Researcher: The target is a cytochrome c domain-containing protein from Alphaproteobacteria, possibly just one domain of it: MINYKLLIILSFILFFKQLTADQNLDKGKVIAENICSVCHGVNGQANTGGNSVLVPNLTAQNEFYLIEKLKDYKSKKLEHHQMSLIADMLSVDDIKNVSKWYSSIKIEIEDIEK

The starting design is a 79-residue minibinder: SRELRRVRREIREVRMDIRRARRMIRRIIRRIRRLRREGGEEAEREIREARRMLRILEALEVSFEQQEARLEQQEAILQ

Where does it sit?

Modeller: Its two helices lie against target helices bearing Ile35, Val38, Gln82 and Met89, and a loop around Ser52. All structures and outcomes here are computed, not measured.

Researcher: Binder Met24, in the first helix, rests against target Asn34. What does Met24→Gln do to affinity?

Modeller: Raises it, by prediction, so this variant becomes the template. Glutamine hydrogen-bonds to the backbone of target Glu33 and Asn34, suggesting an amide suits this polar patch.

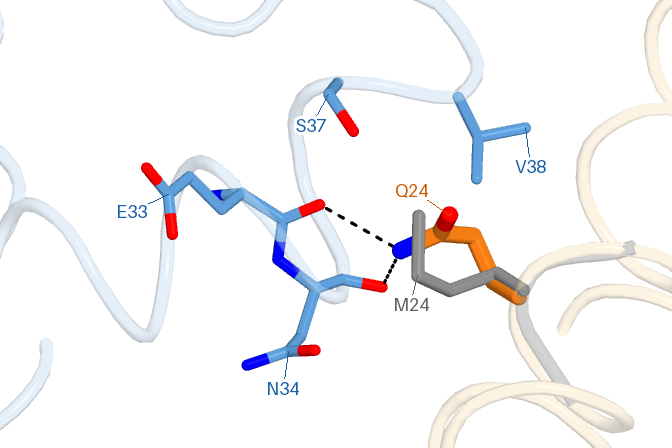
Met24→Gln beside target Glu33 and Asn34, with the old side chain gray, the new orange and target residues blue. Only one of the repeated predictions is pictured each time, with dashes for its possible hydrogen bonds; some don't hold up in repeat predictions, and the text doesn't count them.

Researcher: Binder Glu13 touches target Gly49 and Ser52, binder Arg20 meets target Val38 and Asn47, and binder Arg52 forms a salt bridge with target Asp94. Does Glu13→Lys + Arg20→Tyr + Arg52→Pro hurt binding?

Modeller: Yes, predicted binding falls sharply. Lysine only grazes the loop, tyrosine loses a backbone hydrogen bond to target Val38, and the salt bridge disappears. Proline may also distort the second helix, but these effects cannot be separated.

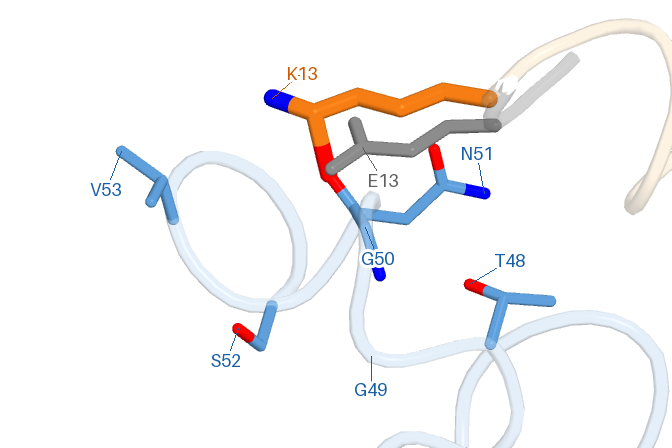
Glu13→Lys beside target Gly49 and Ser52.

Researcher: Binder Arg70, in the second helix, hydrogen-bonds to target His81. What's the verdict on Arg70→Tyr?

Modeller: Neutral, with predicted binding about the same. Tyrosine finds no lasting contact, so that bond seems dispensable.

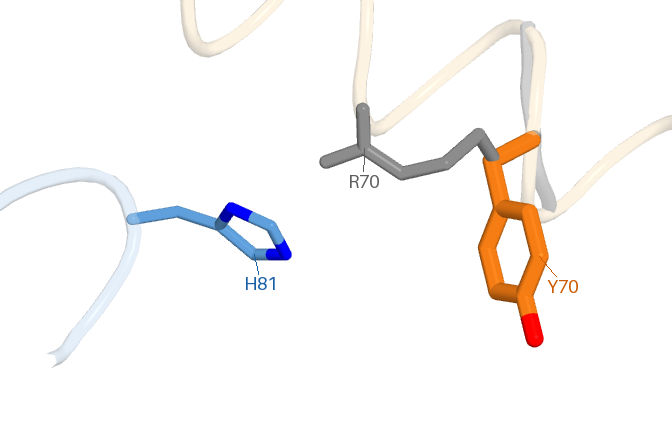
Arg70→Tyr with target His81.

Researcher: Binder Glu13 meets the loop, binder Ile56 touches target Ile35 and Met89, and binder Leu60 nestles against target Val38, Gln82 and Ile86. Is Glu13→Thr + Ile56→Val + Leu60→Gln likely to gain or lose affinity?

Modeller: It is expected to lose a great deal. Threonine shifts to target Thr48 and Asn51, valine keeps isoleucine's partners, and hydrogen bonds vanish elsewhere. Polar glutamine against hydrophobic target Val38 and Ile86 is one plausible cause.

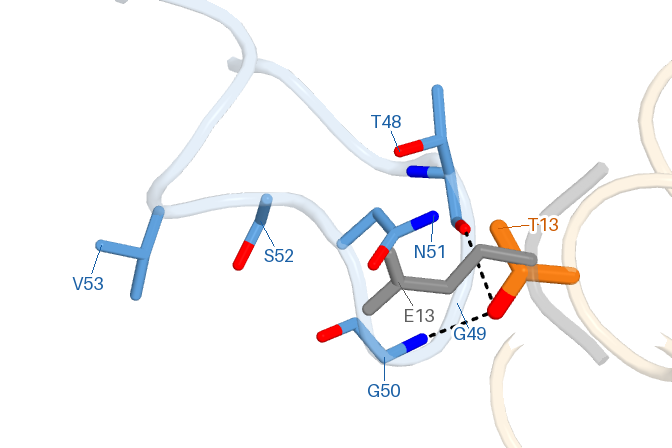
Glu13→Thr near target Thr48 and Asn51.

Researcher: Binder Asp17, in the first helix, hydrogen-bonds to the backbone of target Gly50. What does Asp17→Phe do?

Modeller: It raises predicted affinity and joins the template. The ring lies against target Cys39 and Val55, probably burying nonpolar surface worth more than the lost bond.

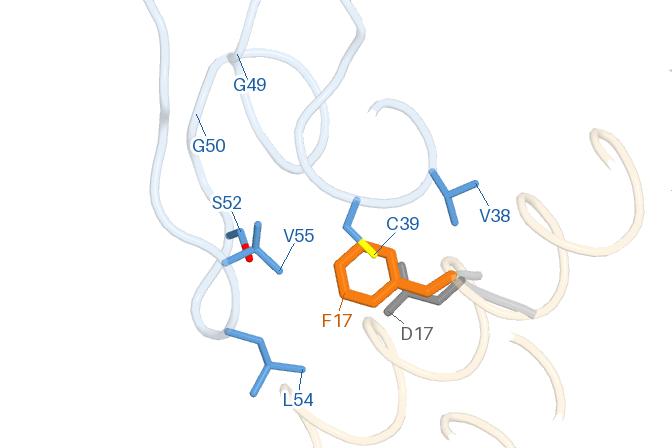
Asp17→Phe with target Cys39, Gly50 and Val55.

Researcher: Binder Ser63, in the second helix, hydrogen-bonds to target Gln82. Does Ser63→Ile hurt?

Modeller: Yes, it weakens modelled binding. Isoleucine touches target His81, Gln82 and Leu85, while binder Arg70 loses hold of that histidine. The added packing apparently cannot replace serine's hydrogen bond.

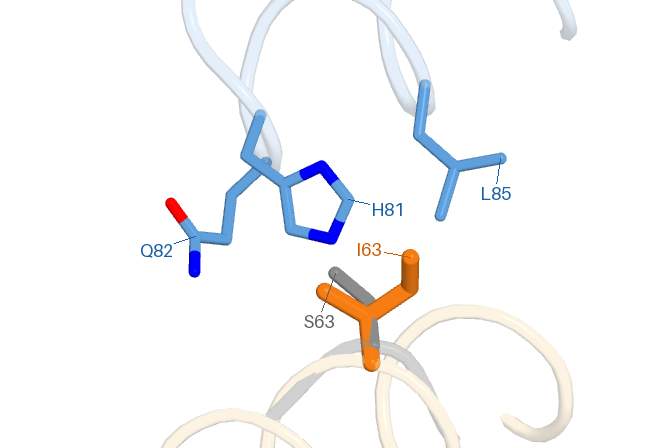
Ser63→Ile beside target His81, Gln82 and Leu85.

Researcher: What's the verdict on Leu60→Asn, where the leucine meets target Val38, Gln82 and Ile86?

Modeller: Very unfavourable, with much weaker predicted binding. Asparagine hydrogen-bonds to target Gln82 and still touches Ile86, but loses Val38. This spot likely needs hydrophobic bulk more than polar bonds.

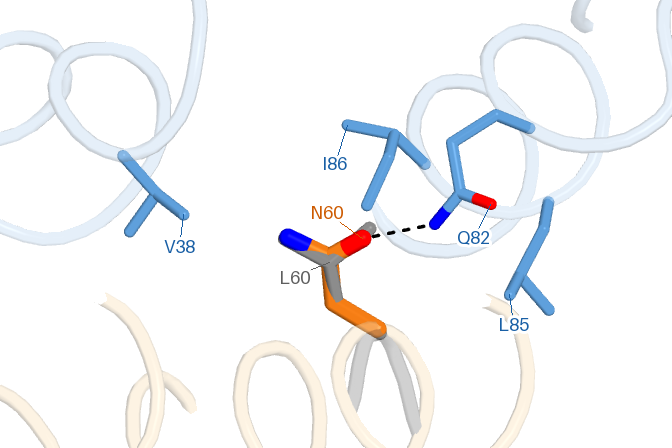
Leu60→Asn among target Val38, Gln82 and Ile86.

Researcher: Along the second helix, binder Met53 touches target Val30, Asn34 and Ile35, binder Phe64 meets target Cys39 and Gln82, and binder Gln67 brushes that same glutamine. Assess Met53→Ile + Phe64→Leu + Gln67→Thr.

Modeller: It is predicted to gain affinity, and all three enter the template. Isoleucine keeps target Asn34 and Ile35, and leucine keeps target Gln82, which gains hydrogen bonds from the threonine and binder Ser63's backbone. That network may explain the gain, though no substitution can be credited alone.

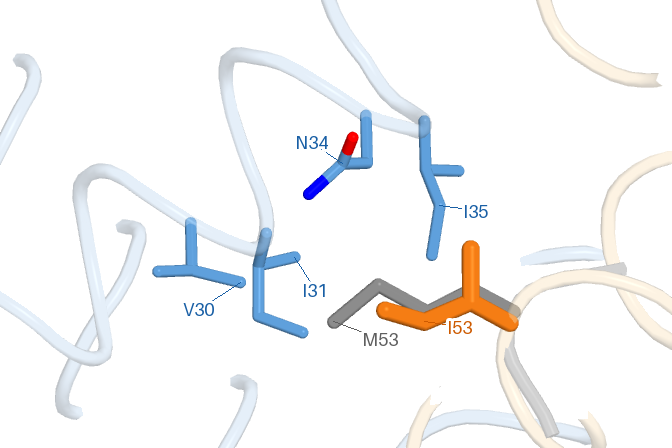
Met53→Ile beside target Val30, Asn34 and Ile35.

Researcher: Binder Phe17 covers target Val38, Cys39 and Val55, binder Ala59 meets target Leu85 and Met89, and binder Arg70 bonds to target His81. What does Phe17→Trp + Ala59→Met + Arg70→Asn do?

Modeller: It lowers computed affinity greatly. Tryptophan adds target Leu54, methionine keeps alanine's partners, and asparagine makes no stable contact. Binder Glu13 loses loop contacts, so the larger side chains may be crowding the interface.

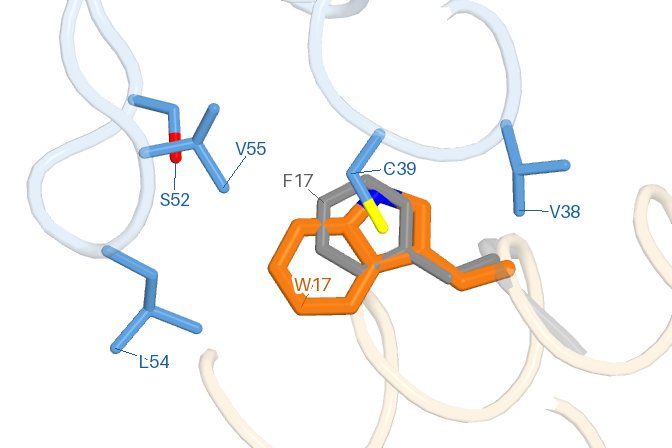
Phe17→Trp with target Val38, Leu54 and Val55.

Researcher: Binder Arg9, early in the first helix, leans on target Val53. Does Arg9→Gln hurt?

Modeller: No, predicted binding is essentially unchanged. Glutamine keeps the contact, which apparently needs no charge.

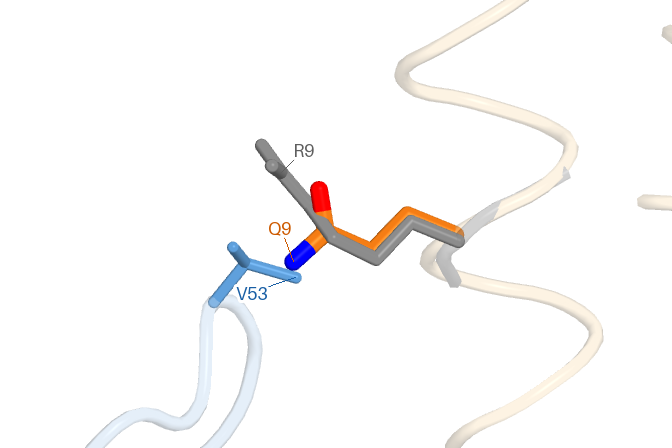
Arg9→Gln beside target Val53.

Researcher: And the verdict on Arg70→Val, replacing the arginine bonded to target His81?

Modeller: Neutral in the predictions. Like tyrosine, valine has no persistent partner, again suggesting this position contributes little.

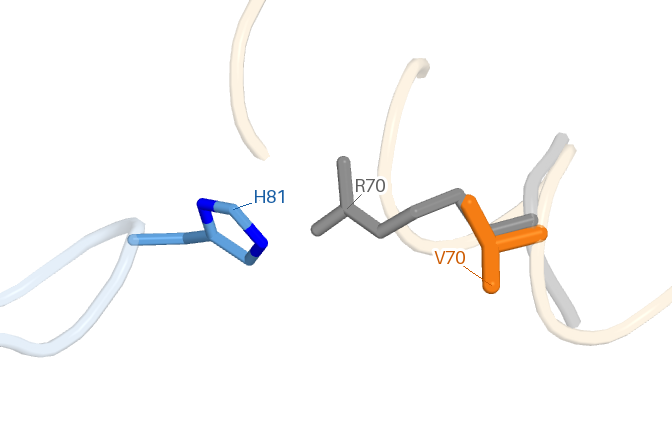
Arg70→Val with target His81.

Researcher: Would Phe17→Trp alone, over target Val38, Cys39 and Val55, gain or lose affinity?

Modeller: It is expected to lose affinity. Tryptophan reaches target Leu54, but binder Glu13 loses its hydrogen bond to target Val53, and binder Gln24 trades contacts with target Asn34 for a bond to Glu33. The bigger ring may nudge the first helix out of place.

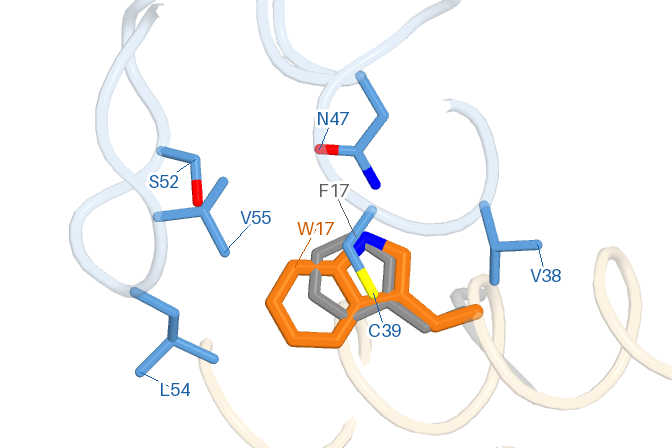
Phe17→Trp near target Cys39, Leu54 and Val55.

Researcher: Binder Glu10 touches target Leu54, binder Leu60 meets target Val38, Gln82 and Ile86, and binder Leu64 rests on that glutamine too. What does Glu10→Val + Leu60→Asn + Leu64→Thr do to affinity?

Modeller: The prediction is a steep drop. Valine touches target Val53 and Leu54, while asparagine and threonine hydrogen-bond to target Gln82. Leu60→Asn was very damaging alone, making it the likeliest cause.

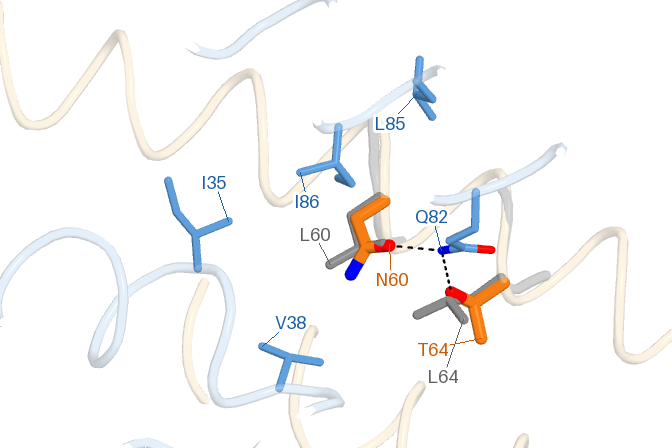
Leu60→Asn + Leu64→Thr around target Val38, Gln82 and Ile86.

Researcher: Does Arg9→Val, at the contact with target Val53, hurt binding?

Modeller: No, modelled binding holds steady. Valine touches the same residue, so the position seems tolerant.

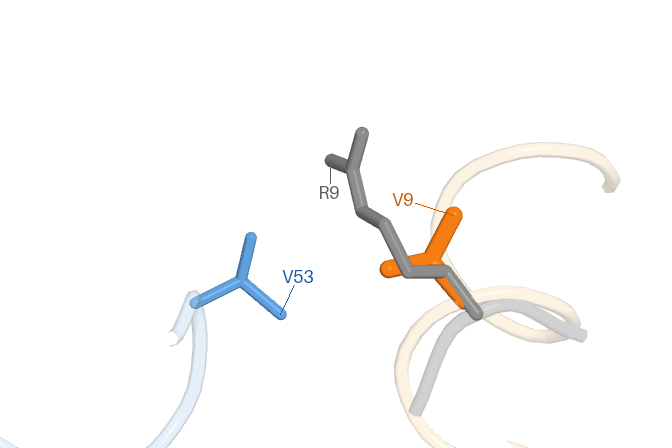
Arg9→Val next to target Val53.

Researcher: Binder Glu13 hydrogen-bonds to target Ser52 and Val53, while binder Ile56 and Leu60 cover target Ile35, Val38, Gln82, Ile86 and Met89. What's the verdict on Glu13→His + Ile56→Leu + Leu60→Ile?

Modeller: Strongly unfavourable for predicted binding. No reliable bound arrangement emerges, so contacts cannot explain it. Lost loop bonds or altered branching in the hydrophobic centre might contribute.

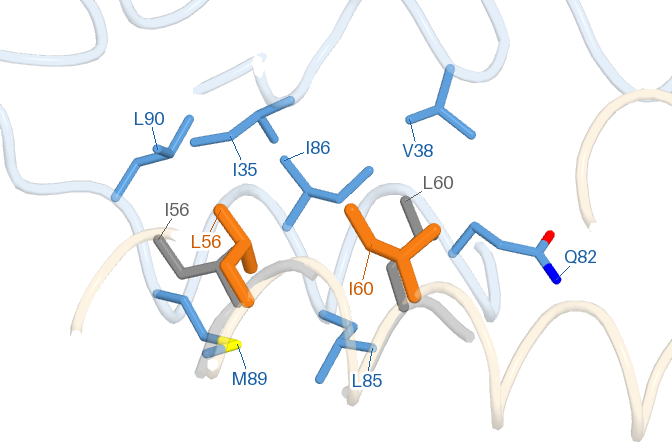
Ile56→Leu + Leu60→Ile among target Ile35, Val38, Ile86 and Met89.

Researcher: Binder Ile53 lies against target Asn34 and Ile35. Is Ile53→Ala likely to gain or lose affinity?

Modeller: Likely neither, as computed affinity holds. Alanine retains both partners, suggesting bulk is unnecessary here.

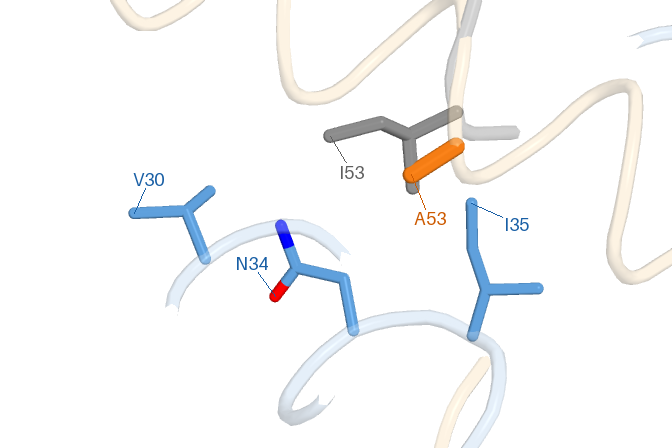
Ile53→Ala beside target Asn34 and Ile35.

Researcher: Binder Leu57, in the second helix, touches target Ile35. What does Leu57→Thr do?

Modeller: Nothing meaningful to predicted affinity. Threonine instead hydrogen-bonds to the backbone of target Asn34, and new contacts from the binder's first helix may help offset the lost packing.

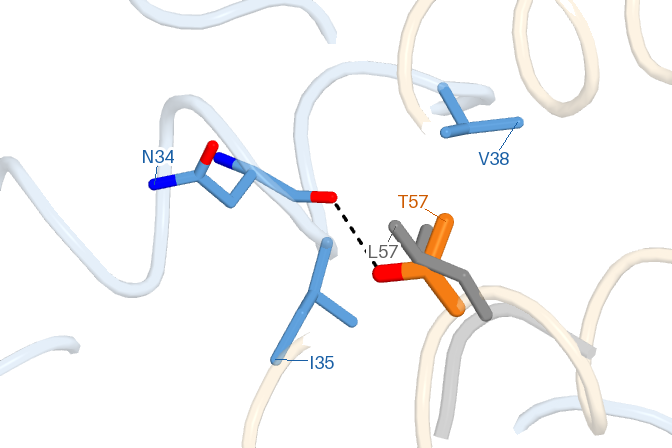
Leu57→Thr with target Asn34, Ile35 and Val38.

Researcher: Binder Val14, in the first helix, just grazes target Leu54. Does Val14→Ile hurt?

Modeller: No, predicted binding stays much the same. Isoleucine makes fuller contact with that leucine, apparently adding too little to matter.

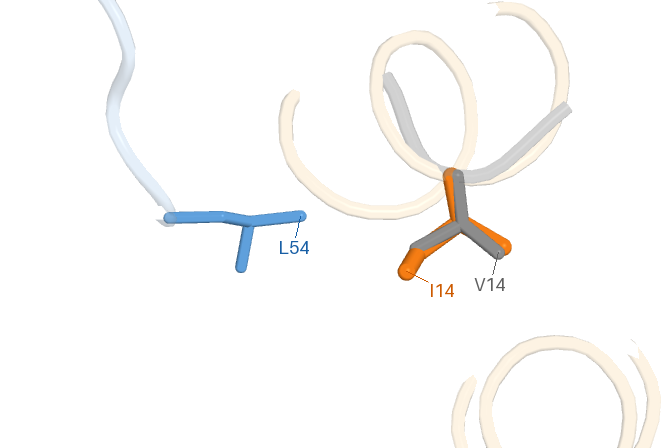
Val14→Ile beside target Leu54.

Researcher: Which design comes out best overall?

Modeller: The template carrying Asp17→Phe + Met24→Gln + Met53→Ile + Phe64→Leu + Gln67→Thr, with none of the neutral substitutions. Its interface is confidently modelled, and it is predicted to bind far better than the start: SRELRRVRREIREVRMFIRRARRQIRRIIRRIRRLRREGGEEAEREIREARRILRILEALEVSLEQTEARLEQQEAILQ

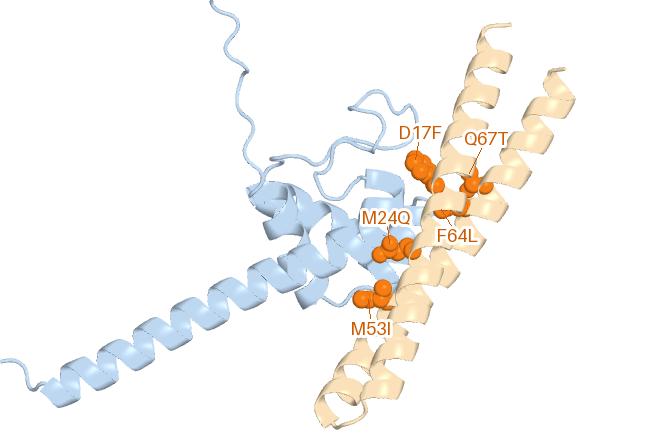
The whole final complex, target pale blue and binder pale orange, with side chains that differ from the start as orange spheres.

Researcher: What does this target want from a binder?

Modeller: The predictions favour a hydrophobic centre flanked by hydrogen bonds. Binder position 60 suits leucine against target Val38 and Ile86, and position 17 suits phenylalanine over target Cys39 and Val55. Binder Ile56 and Ala59 extend that surface, though neither is varied alone.

Around it, they favour binder Gln24 beside target Asn34, and small hydroxyl side chains facing target Gln82: binder Ser63 and, less certainly, Thr67. Binder Glu13's loop bonds and Arg52's salt bridge look worth keeping, on evidence from combined substitutions only. Binder positions 9, 14, 53, 57 and 70 tolerate the single replacements tried.

The predictions argue against a polar residue at binder position 60, tryptophan at 17 and isoleucine at 63, and general chemistry cautions against proline within a helix. Added contacts seem to help only when the side chain's size and polarity fit the site.